The binder covered a surface built from the exposed edge of a β-strand and the helices beside it, with aromatic and other nonpolar side chains bordered by charged ones. That surface belonged to a tyrosine-specific protein phosphatase domain-containing protein from a Candidatus Jorgensenbacteria bacterium. All structures and binding effects described here came from computation, and none from measurement.

Target sequence: MTPTRTLHSKEPVFEYNQITENIFIGTNMCCQTHFDDDLIAQDVWADISLEGERLDMPFGVSYFGWLPVEDGLAPTDDQMKFGVAMLDQLIGMGKRLYVHCEHGHGRSPTLVAAYFIMKGDSVGDAIERIRKKRSMIHITPKQKKALERWYTHVNSE

Starting sequence of the 65-residue minibinder: MRRARRYFREANEALERAFSRFEEEAAELEKEYPDEELILVLFVLPTGEGGEPRPNAEIQLRPKR

Modelled complex:
Amino acid sequence: MTPTRTLHSKEPVFEYNQITENIFIGTNMCCQTHFDDDLIAQDVWADISLEGERLDMPFGVSYFGWLPVEDGLAPTDDQMKFGVAMLDQLIGMGKRLYVHCEHGHGRSPTLVAAYFIMKGDSVGDAIERIRKKRSMIHITPKQKKALERWYTHVNSE
Amino acid sequence: MRRARRYFREANEALERAFSRFEEEAAELEKEYPDEELILVLFVLPTGEGGEPRPNAEIQLRPKR
Repeated sequence: MTPTRTLHSKEPVFEYNQITENIFIGTNMCCQTHFDDDLIAQDVWADISLEGERLDMPFGVSYFGWLPVEDGLAPTDDQMKFGVAMLDQLIGMGKRLYVHCEHGHGRSPTLVAAYFIMKGDSVGDAIERIRKKRSMIHITPKQKKALERWYTHVNSE
Repeated sequence: MRRARRYFREANEALERAFSRFEEEAAELEKEYPDEELILVLFVLPTGEGGEPRPNAEIQLRPKR
């Protein structure tokens, strides 16, 4: 019954930011037993997790995507392709999405940046578009490198 | 080059097929289980076996909230 915690680990609080009309980024506290009622009231019906440490309980949404990535690492090339495609399909259907990892600082912003790059942003502009709405994001060097490779893929001439 | 964009397009087409299958199966399941919620679940796991990973899509039934 009592959850086990490490002394060097702190659970995030529930917080998020709306990045665009369709995209929210936040912590993994959306979906401990069911998907958050306030997000559903904002018409968020898709939960997209990049947290590899825990599986969500996203009950209440119609779409759940799971692309588990180790903290600090980037999605694999296939996770990037199918993750961006999933975002694009859902947004094209008019859906709002909650995209998260544990803290919403690195892994989930990386996927959302990749989506913006597919839509035409440079790597820098994609990251900055997110940072303007969620200032504490922190893209690691490995994540940045994956975004640069993604840029090359989607913008090959 | 155009191959990189074509490769991304293939992922989009695969997901379109998954969404279409969801619609077909959901319509039938809703008739059979009208008091349940349907969730389309998509997993894209990292390769742990050396094979090329594929998205995995499934429909789950849950009691309505």

In the starting model, the binder's first strand paired through backbone hydrogen bonds with the target's Ser62, Phe64 and Trp66. The binder's helix lay along the target helix bearing Lys81, Phe82, Ala85 and Met86, and its second strand reached the target's Phe59, Asp78 and Phe82. Each variant was made from the best design so far, called the parent, and compared with it.

## Variant 1: Y7K and R62M

Together, Y7K and R62M were predicted to leave binding about the same. The binder's Tyr7 had hydrogen-bonded to the target's Asp78 and Lys81 and rested against the latter, whereas Lys7 only grazed Lys81. On the second strand, Met62 took over Arg62's contact with the target's Phe59. The tyrosine's hydrogen bonds therefore seemed dispensable, at least in this pairing. The parent was kept.

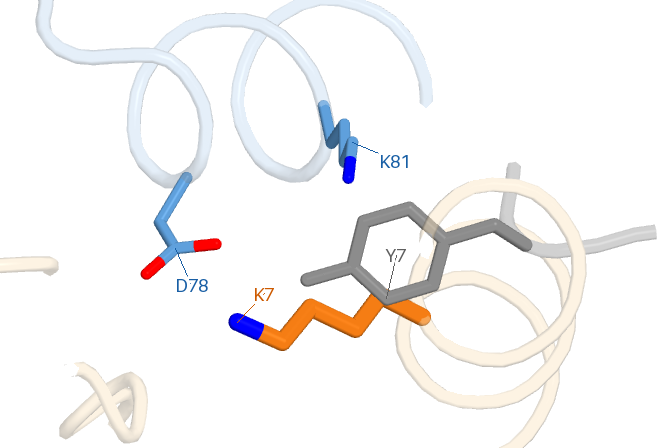
Y7K beside the target's Asp78 and Lys81, with the old side chain in gray, the new one in orange and target residues in blue. Here and below, any dashes link polar atoms that lie close in one sampled model; the description keeps to bonds found in a majority of the models.

## Variant 2: R21N

R21N made no appreciable difference to predicted binding. Neither arginine nor asparagine at this position in the binder's helix held a lasting contact with the target, which probably explained why the charge could be removed so easily. The substitution was not adopted.

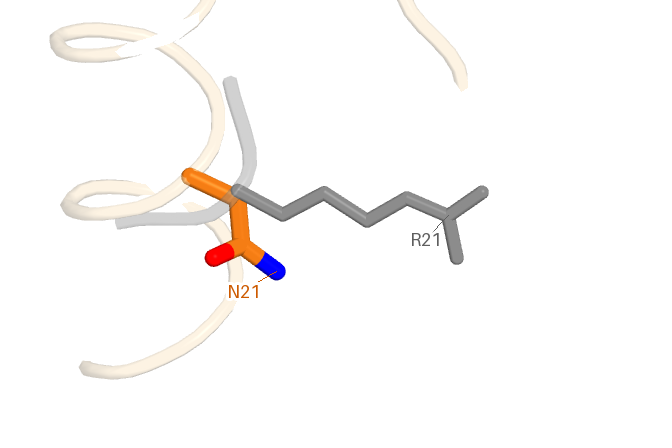
R21N, with no target residue near enough to be drawn.

## Variant 3: K31R

With K31R, predicted binding again stayed level. The exchange conserved a positive charge at a helix position that lay clear of the target before and after. Elsewhere, the binder's Asn12 slipped off the target's Ala85 without evident cost. The parent remained the starting design.

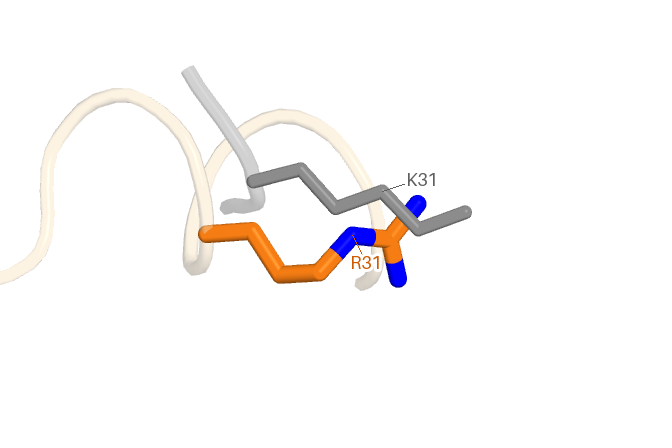
K31R, shown without target residues because none lay close by.

## Variant 4: N12L and P55E

The combination of N12L and P55E was predicted to diminish binding. In the parent, the binder's Asn12 touched the target's Ala85 and made a backbone hydrogen bond with Gln89, while Pro55 sat against the target's Phe82. The variant could not be placed reliably on the target, so its contacts were unknown. A carboxylate beside an aromatic ring was a plausible liability, but the leucine could also have been responsible. Both substitutions were dropped.

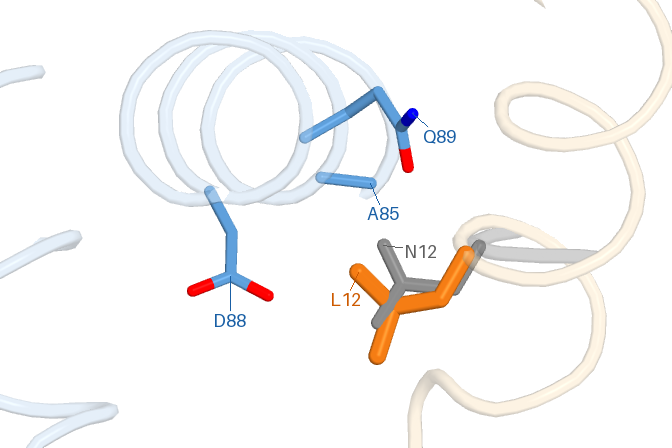
N12L near the target's Ala85, Asp88 and Gln89.

## Variant 5: F19W and L42F

F19W with L42F was also predicted to diminish binding. Like Phe19, the binder's Trp19 lay against the target's Tyr63 and Leu90, but it met Gln89 through a hydrogen bond instead of packing. Phe42 preserved Leu42's backbone pairing with the target's Phe64 and Trp66, and its contact with Met86. The binder's Leu15 and Val41 gained contacts with the target's Gln89 and Phe64, respectively, while Asn12 left Ala85. These shifts did not explain the decline, although larger rings may have crowded the space between helix and strand. The variant was discarded.

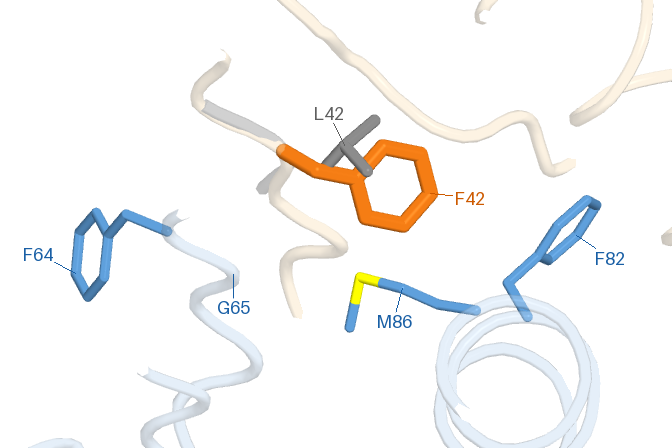
L42F among the target's Phe64, Gly65, Phe82 and Met86.

## Variant 6: V44F

Predicted binding was essentially unchanged by V44F. The binder's Val44 made backbone hydrogen bonds with the target's Trp66 and Gln79 and nestled against Leu67, Gln79 and Phe82. Phe44 kept all of this and reached Asp78 as well, while the binder's Asn12 again lost Ala85. The site apparently had room for a ring but offered no reward for it, and valine stayed.

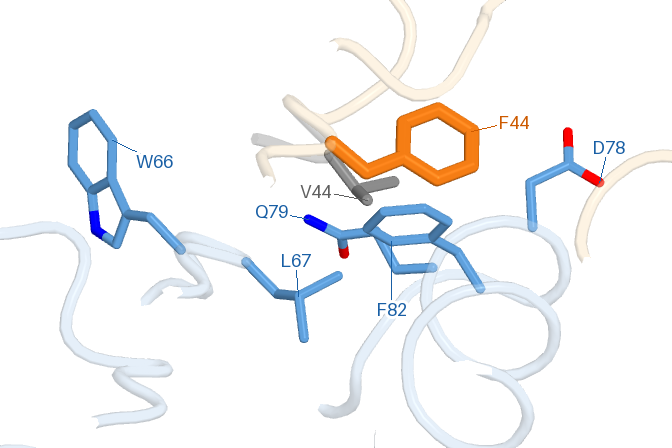
V44F surrounded by the target's Trp66, Leu67, Asp78, Gln79 and Phe82.

## Variant 7: L40T and L45I

Introducing L40T and L45I was predicted to diminish binding sharply. The binder's Leu40 had paired with the backbone of the target's Ser62 and Phe64 while leaning on Tyr63. At the other end of the strand, Leu45 had covered the target's Trp66 and Pro68. No dependable model of the complex emerged for the variant. Threonine is shorter and more polar than leucine, and both new residues branch close to the backbone, so either end of the strand might have lost its fit. Both leucines were retained.

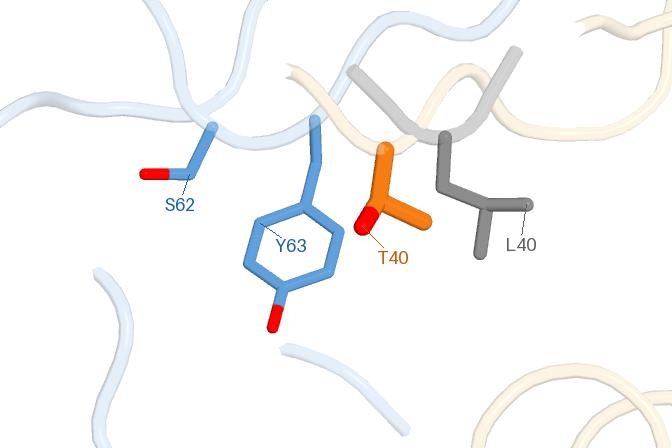
L40T next to the target's Ser62 and Tyr63.

## Variant 8: F43S and P53L

F43S and P53L together were predicted to boost binding. The binder's Ser43 still touched the target's Trp66, as Phe43 had, and Leu53 met Asp78, as Pro53 had. Nearby, the binder's Val44 gained a contact with Asp78, while Asn12 lost Ala85. Replacing a rigid proline may have let the strands settle better, but the contacts changed too little to establish a cause or credit either substitution. This variant became the parent.

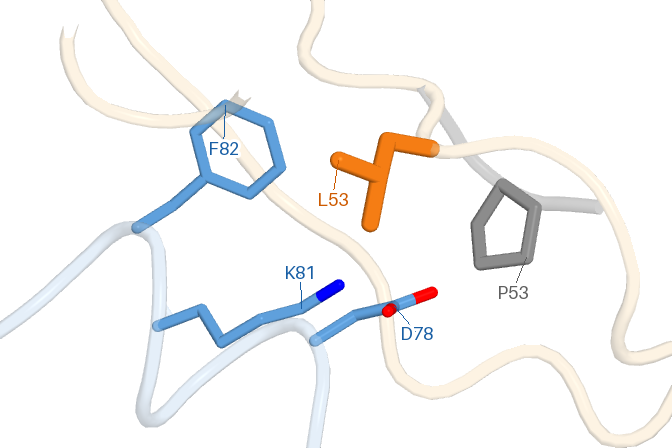
P53L near the target's Asp78, Lys81 and Phe82, with the old binder superimposed on the new pose.

## Variant 9: F8L

On its own, F8L was predicted to boost binding further. The binder's Phe8 had spread across the target's Lys81, Val84, Ala85, Met118 and Trp150, whereas Leu8 engaged just Lys81 and Trp150 in this model. A smaller footprint thus accompanied a better result. One possible reading was that leucine stayed nonpolar enough for the site while letting the helix sit more comfortably than the rigid ring had. Leu8 was carried forward.

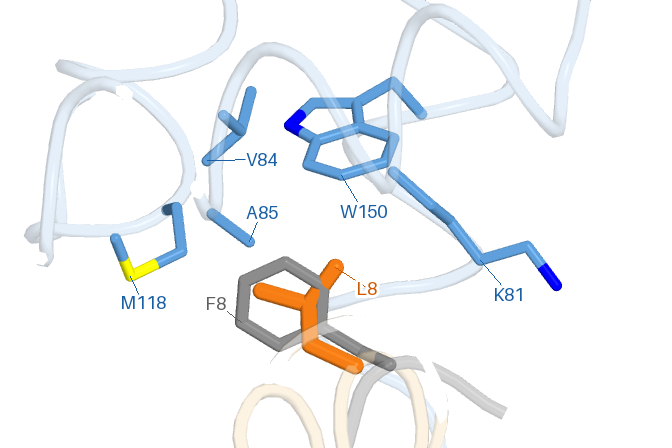
F8L amid the target's Lys81, Val84, Ala85, Met118 and Trp150.

## Variant 10: R2Q and A11M

The pair R2Q and A11M was predicted to diminish binding greatly. The binder's Arg2 had only brushed the target's Glu157, and Gln2 made no persistent contact. Ala11 had faced the target's Lys81 and Phe82; Met11 added Ala85, while the neighboring Asn12 lost a hydrogen bond to the target's Gln89. A long side chain wedged between the helices seemed the likelier cause, though the lost positive charge could not be excluded. Neither substitution was kept.

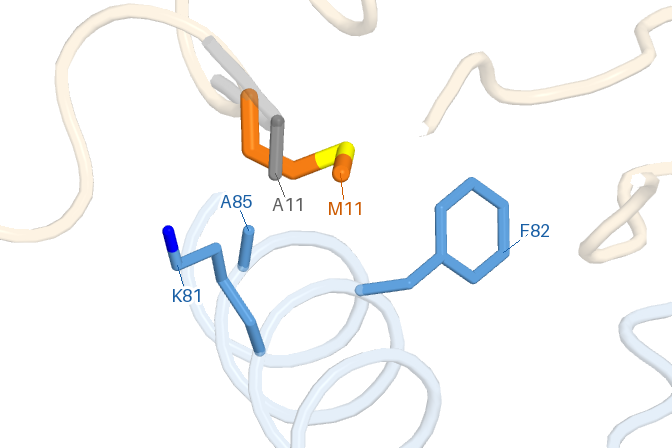
A11M facing the target's Lys81, Phe82 and Ala85.

## Variant 11: S43Y and Q60E

S43Y combined with Q60E left predicted binding much as it was. The binder's Tyr43 touched the target's Trp66, just as serine and phenylalanine had, suggesting that this position was not selective about size. Glu60 gave up Gln60's faint contact with the target's Phe59. The parent was retained.

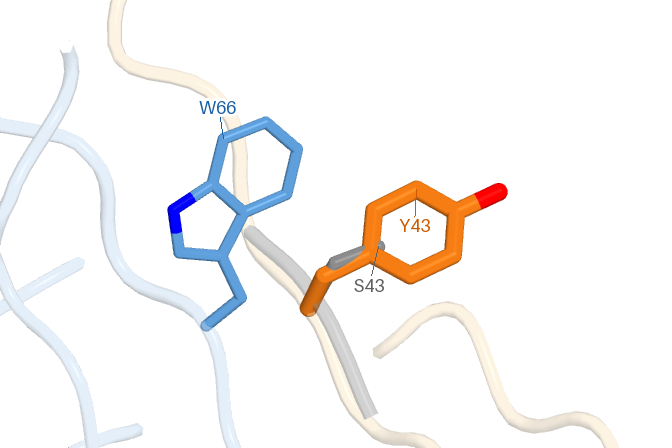
S43Y alongside the target's Trp66.

## Variant 12: N12R and E23F

No clear shift in predicted binding followed N12R and E23F. The binder's Arg12 traded Asn12's hydrogen bonding with the target's Gln89 for a salt bridge to Asp88. Phe23 settled against the target's Met93, which Glu23 had scarcely reached, but the binder's Leu15 lost contact with Phe82. The gains may have been offset by the losses, or been too exposed to solvent to matter. The variant was set aside.

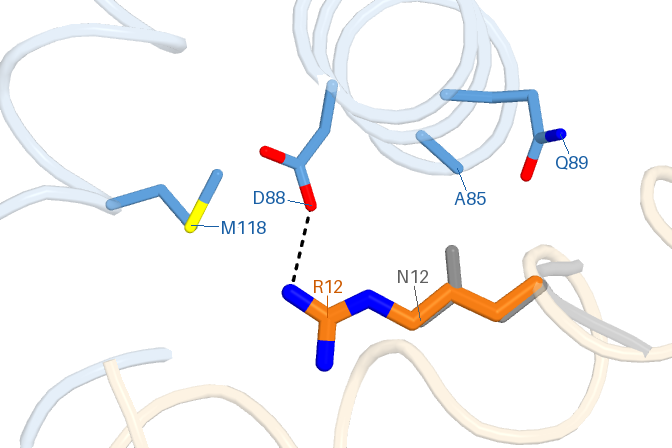
N12R with the target's Ala85, Asp88, Gln89 and Met118.

## Variant 13: L15W and P55V

L15W together with P55V was predicted to boost binding. The binder's Trp15 kept Leu15's contacts with the target's Phe82, Ala85 and Met86 and added a hydrogen bond to the backbone of Phe82. Val55 replaced Pro55 against that same target residue. The binder's Glu10 also came to touch Phe82 and Arg65 reached the target's Phe59, while Val41 lost Phe64. Tryptophan offers both a broad nonpolar face and a hydrogen-bond donor, which plausibly suited this spot, but its effect was not separated from the valine's. Both entered the new parent.

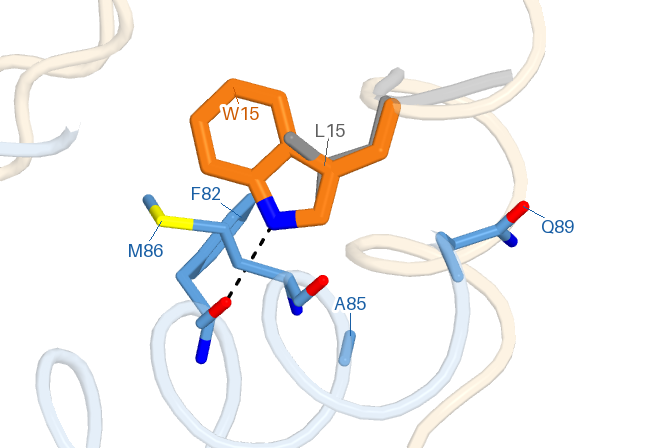
L15W against the target's Phe82, Ala85, Met86 and Gln89.

## Variant 14: E37M and V44L

With E37M and V44L, binding was predicted to hold steady. The binder's Met37 rested on the target's Gly60 in place of Glu37's hydrogen bond to that residue's backbone. Leu44 kept Val44's backbone bonds and its contacts with the target's Leu67 and Phe82, but its packing shifted from Gln79 to Met86. The binder's Leu53 picked up Gln79, while Asn12 lost its bond to the target's Gln89 and Arg65 left Phe59. Position 44 again appeared tolerant of different nonpolar side chains. The parent stood.

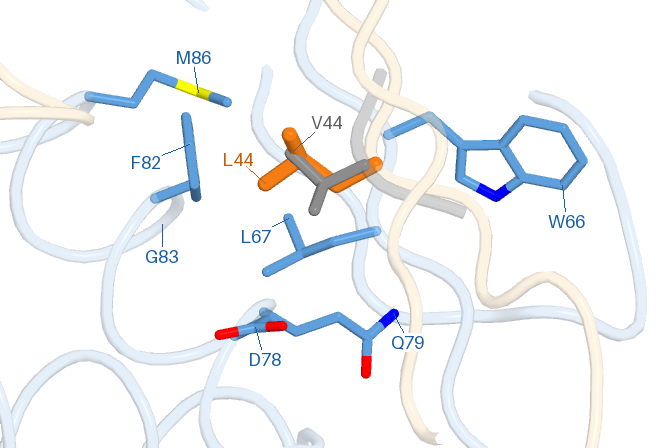
V44L among the target's Trp66, Leu67, Asp78, Gln79, Phe82, Gly83 and Met86.

## Variant 15: F22Y and R65H

F22Y and R65H were predicted to be roughly neutral for binding. The binder's Tyr22 lay against the target's Tyr63 as Phe22 had. At the binder's end, His65 still touched the target's His34 but lacked Arg65's contact with Phe59 and salt bridge to Asp37. Hydrogen bonds from the binder's Ala4 and Glu37 to the backbone of the target's Val154 and Gly60, respectively, also disappeared. These peripheral polar links seemed to contribute little, and the parent was unchanged.

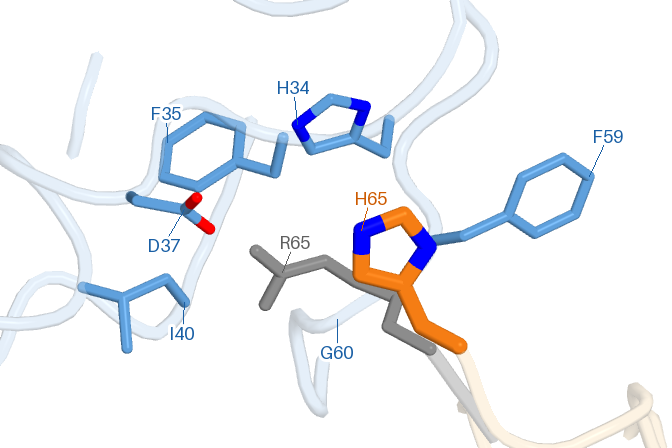
R65H near the target's His34, Phe35, Asp37, Ile40, Phe59 and Gly60.

## Variant 16: L8V and A11I

Making L8V and A11I together was predicted to diminish binding steeply. In this parent, the binder's Leu8 touched the target's Lys81, Met118 and Trp150, but Val8 reached only Met118. Ile11 added the target's Ala85 to alanine's contacts with Lys81 and Phe82, as methionine had. The binder's Glu10 lost Phe82, and Asn12 lost its backbone hydrogen bond with Gln89. The resemblance to variant 10 suggested that bulk at position 11 disturbed the helix's seating, although valine may also have been too short at position 8. Both were rejected.

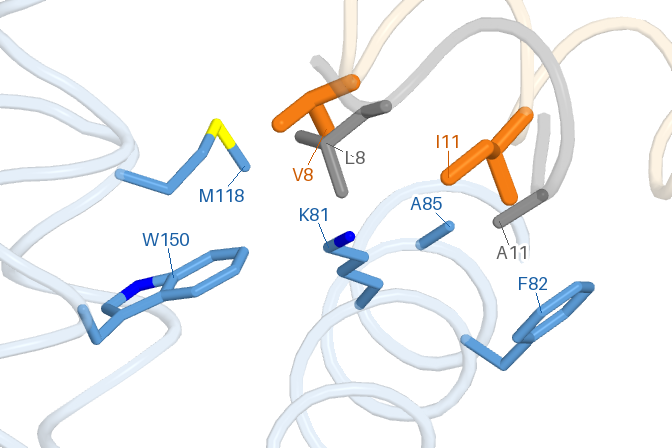
L8V and A11I opposite the target's Lys81, Phe82, Ala85, Met118 and Trp150.

## Variant 17: M1S and L42A

M1S with L42A was predicted to diminish binding by a wide margin. The binder's Met1 had no stable contact with the target, whereas Leu42 sat in the middle of the paired strand, bonded to the target's Phe64 and Trp66 and pressed against Met86. The variant's placement was too uncertain to interpret. Alanine can make the same backbone bonds, so the loss of leucine's nonpolar bulk was the more likely explanation, though it was not tested alone. The parent was kept.

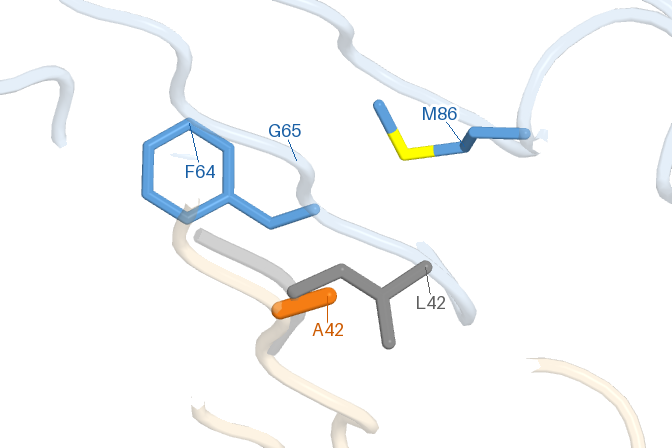
L42A beside the target's Phe64, Gly65 and Met86.

## Variant 18: R6E

The charge reversal R6E had no notable effect on predicted binding. Neither residue at this helix position engaged the target consistently. A new hydrogen bond between the binder's distant Arg65 and the target's His34 brought no evident benefit, and the substitution was not taken up.

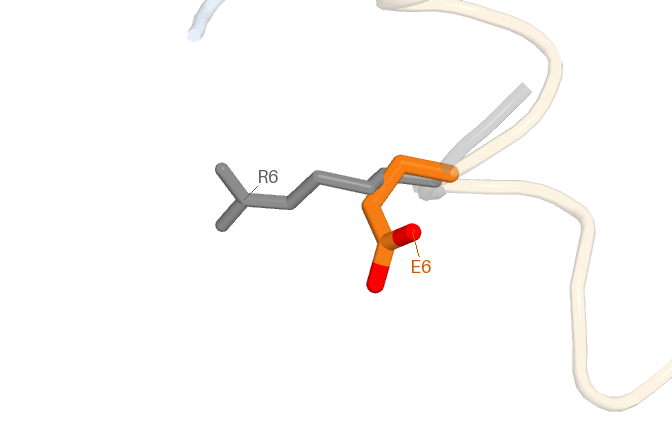
R6E, with no target residue within drawing range.

## What the predictions favored

The best design was variant 13, which carried F8L, L15W, F43S, P53L and P55V. Its interface was modelled with confidence, and it was predicted to bind far better than the starting design.

Final sequence: MRRARRYLREANEAWERAFSRFEEEAAELEKEYPDEELILVLSVLPTGEGGELRVNAEIQLRPKR

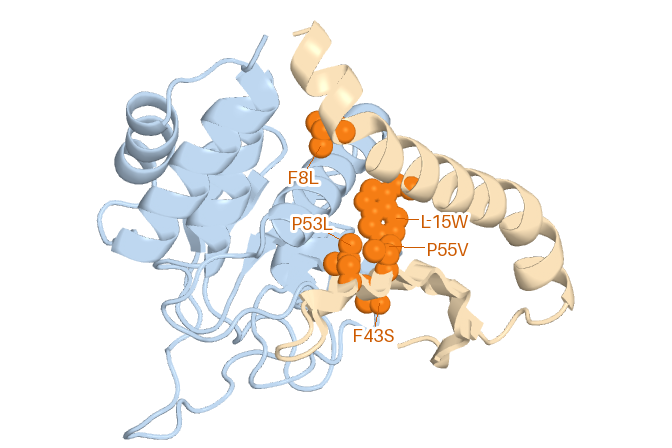
The final complex, with the target in pale blue, the binder in pale orange and side chains that differ from the start as orange spheres.

The predictions favored a strand paired with the target's Ser62 to Trp66 edge through binder positions 40, 42 and 44. Leucines at 40, 42 and 45 covered the target's Tyr63, Met86 and Trp66, and every variant that replaced one of them fared worse, though always with another substitution present. Position 44 accepted valine, leucine or phenylalanine, and position 43 accepted small or aromatic residues.

Along the binder's helix, the preferred pattern was leucine at 8 near the target's Lys81 and Trp150, alanine at 11, tryptophan at 15 and aromatic rings at 19 and 22 beside the target's Tyr63. The target's Phe82 was a hub, met by binder positions 11, 15 and 44 and by nonpolar leucine and valine at 53 and 55. Only the gain from Leu8 was isolated to one substitution.

The models argued against enlarging position 11, shortening the leucines at 8, 40 or 42, enlarging 19 and 42 together, and combining leucine at 12 with glutamate at 55. Rearranging charges and hydrogen bonds around the rim brought no predicted gain, so the predictions favored well-fitted nonpolar side chains around the paired strand and the target's Phe82 over simply adding contacts.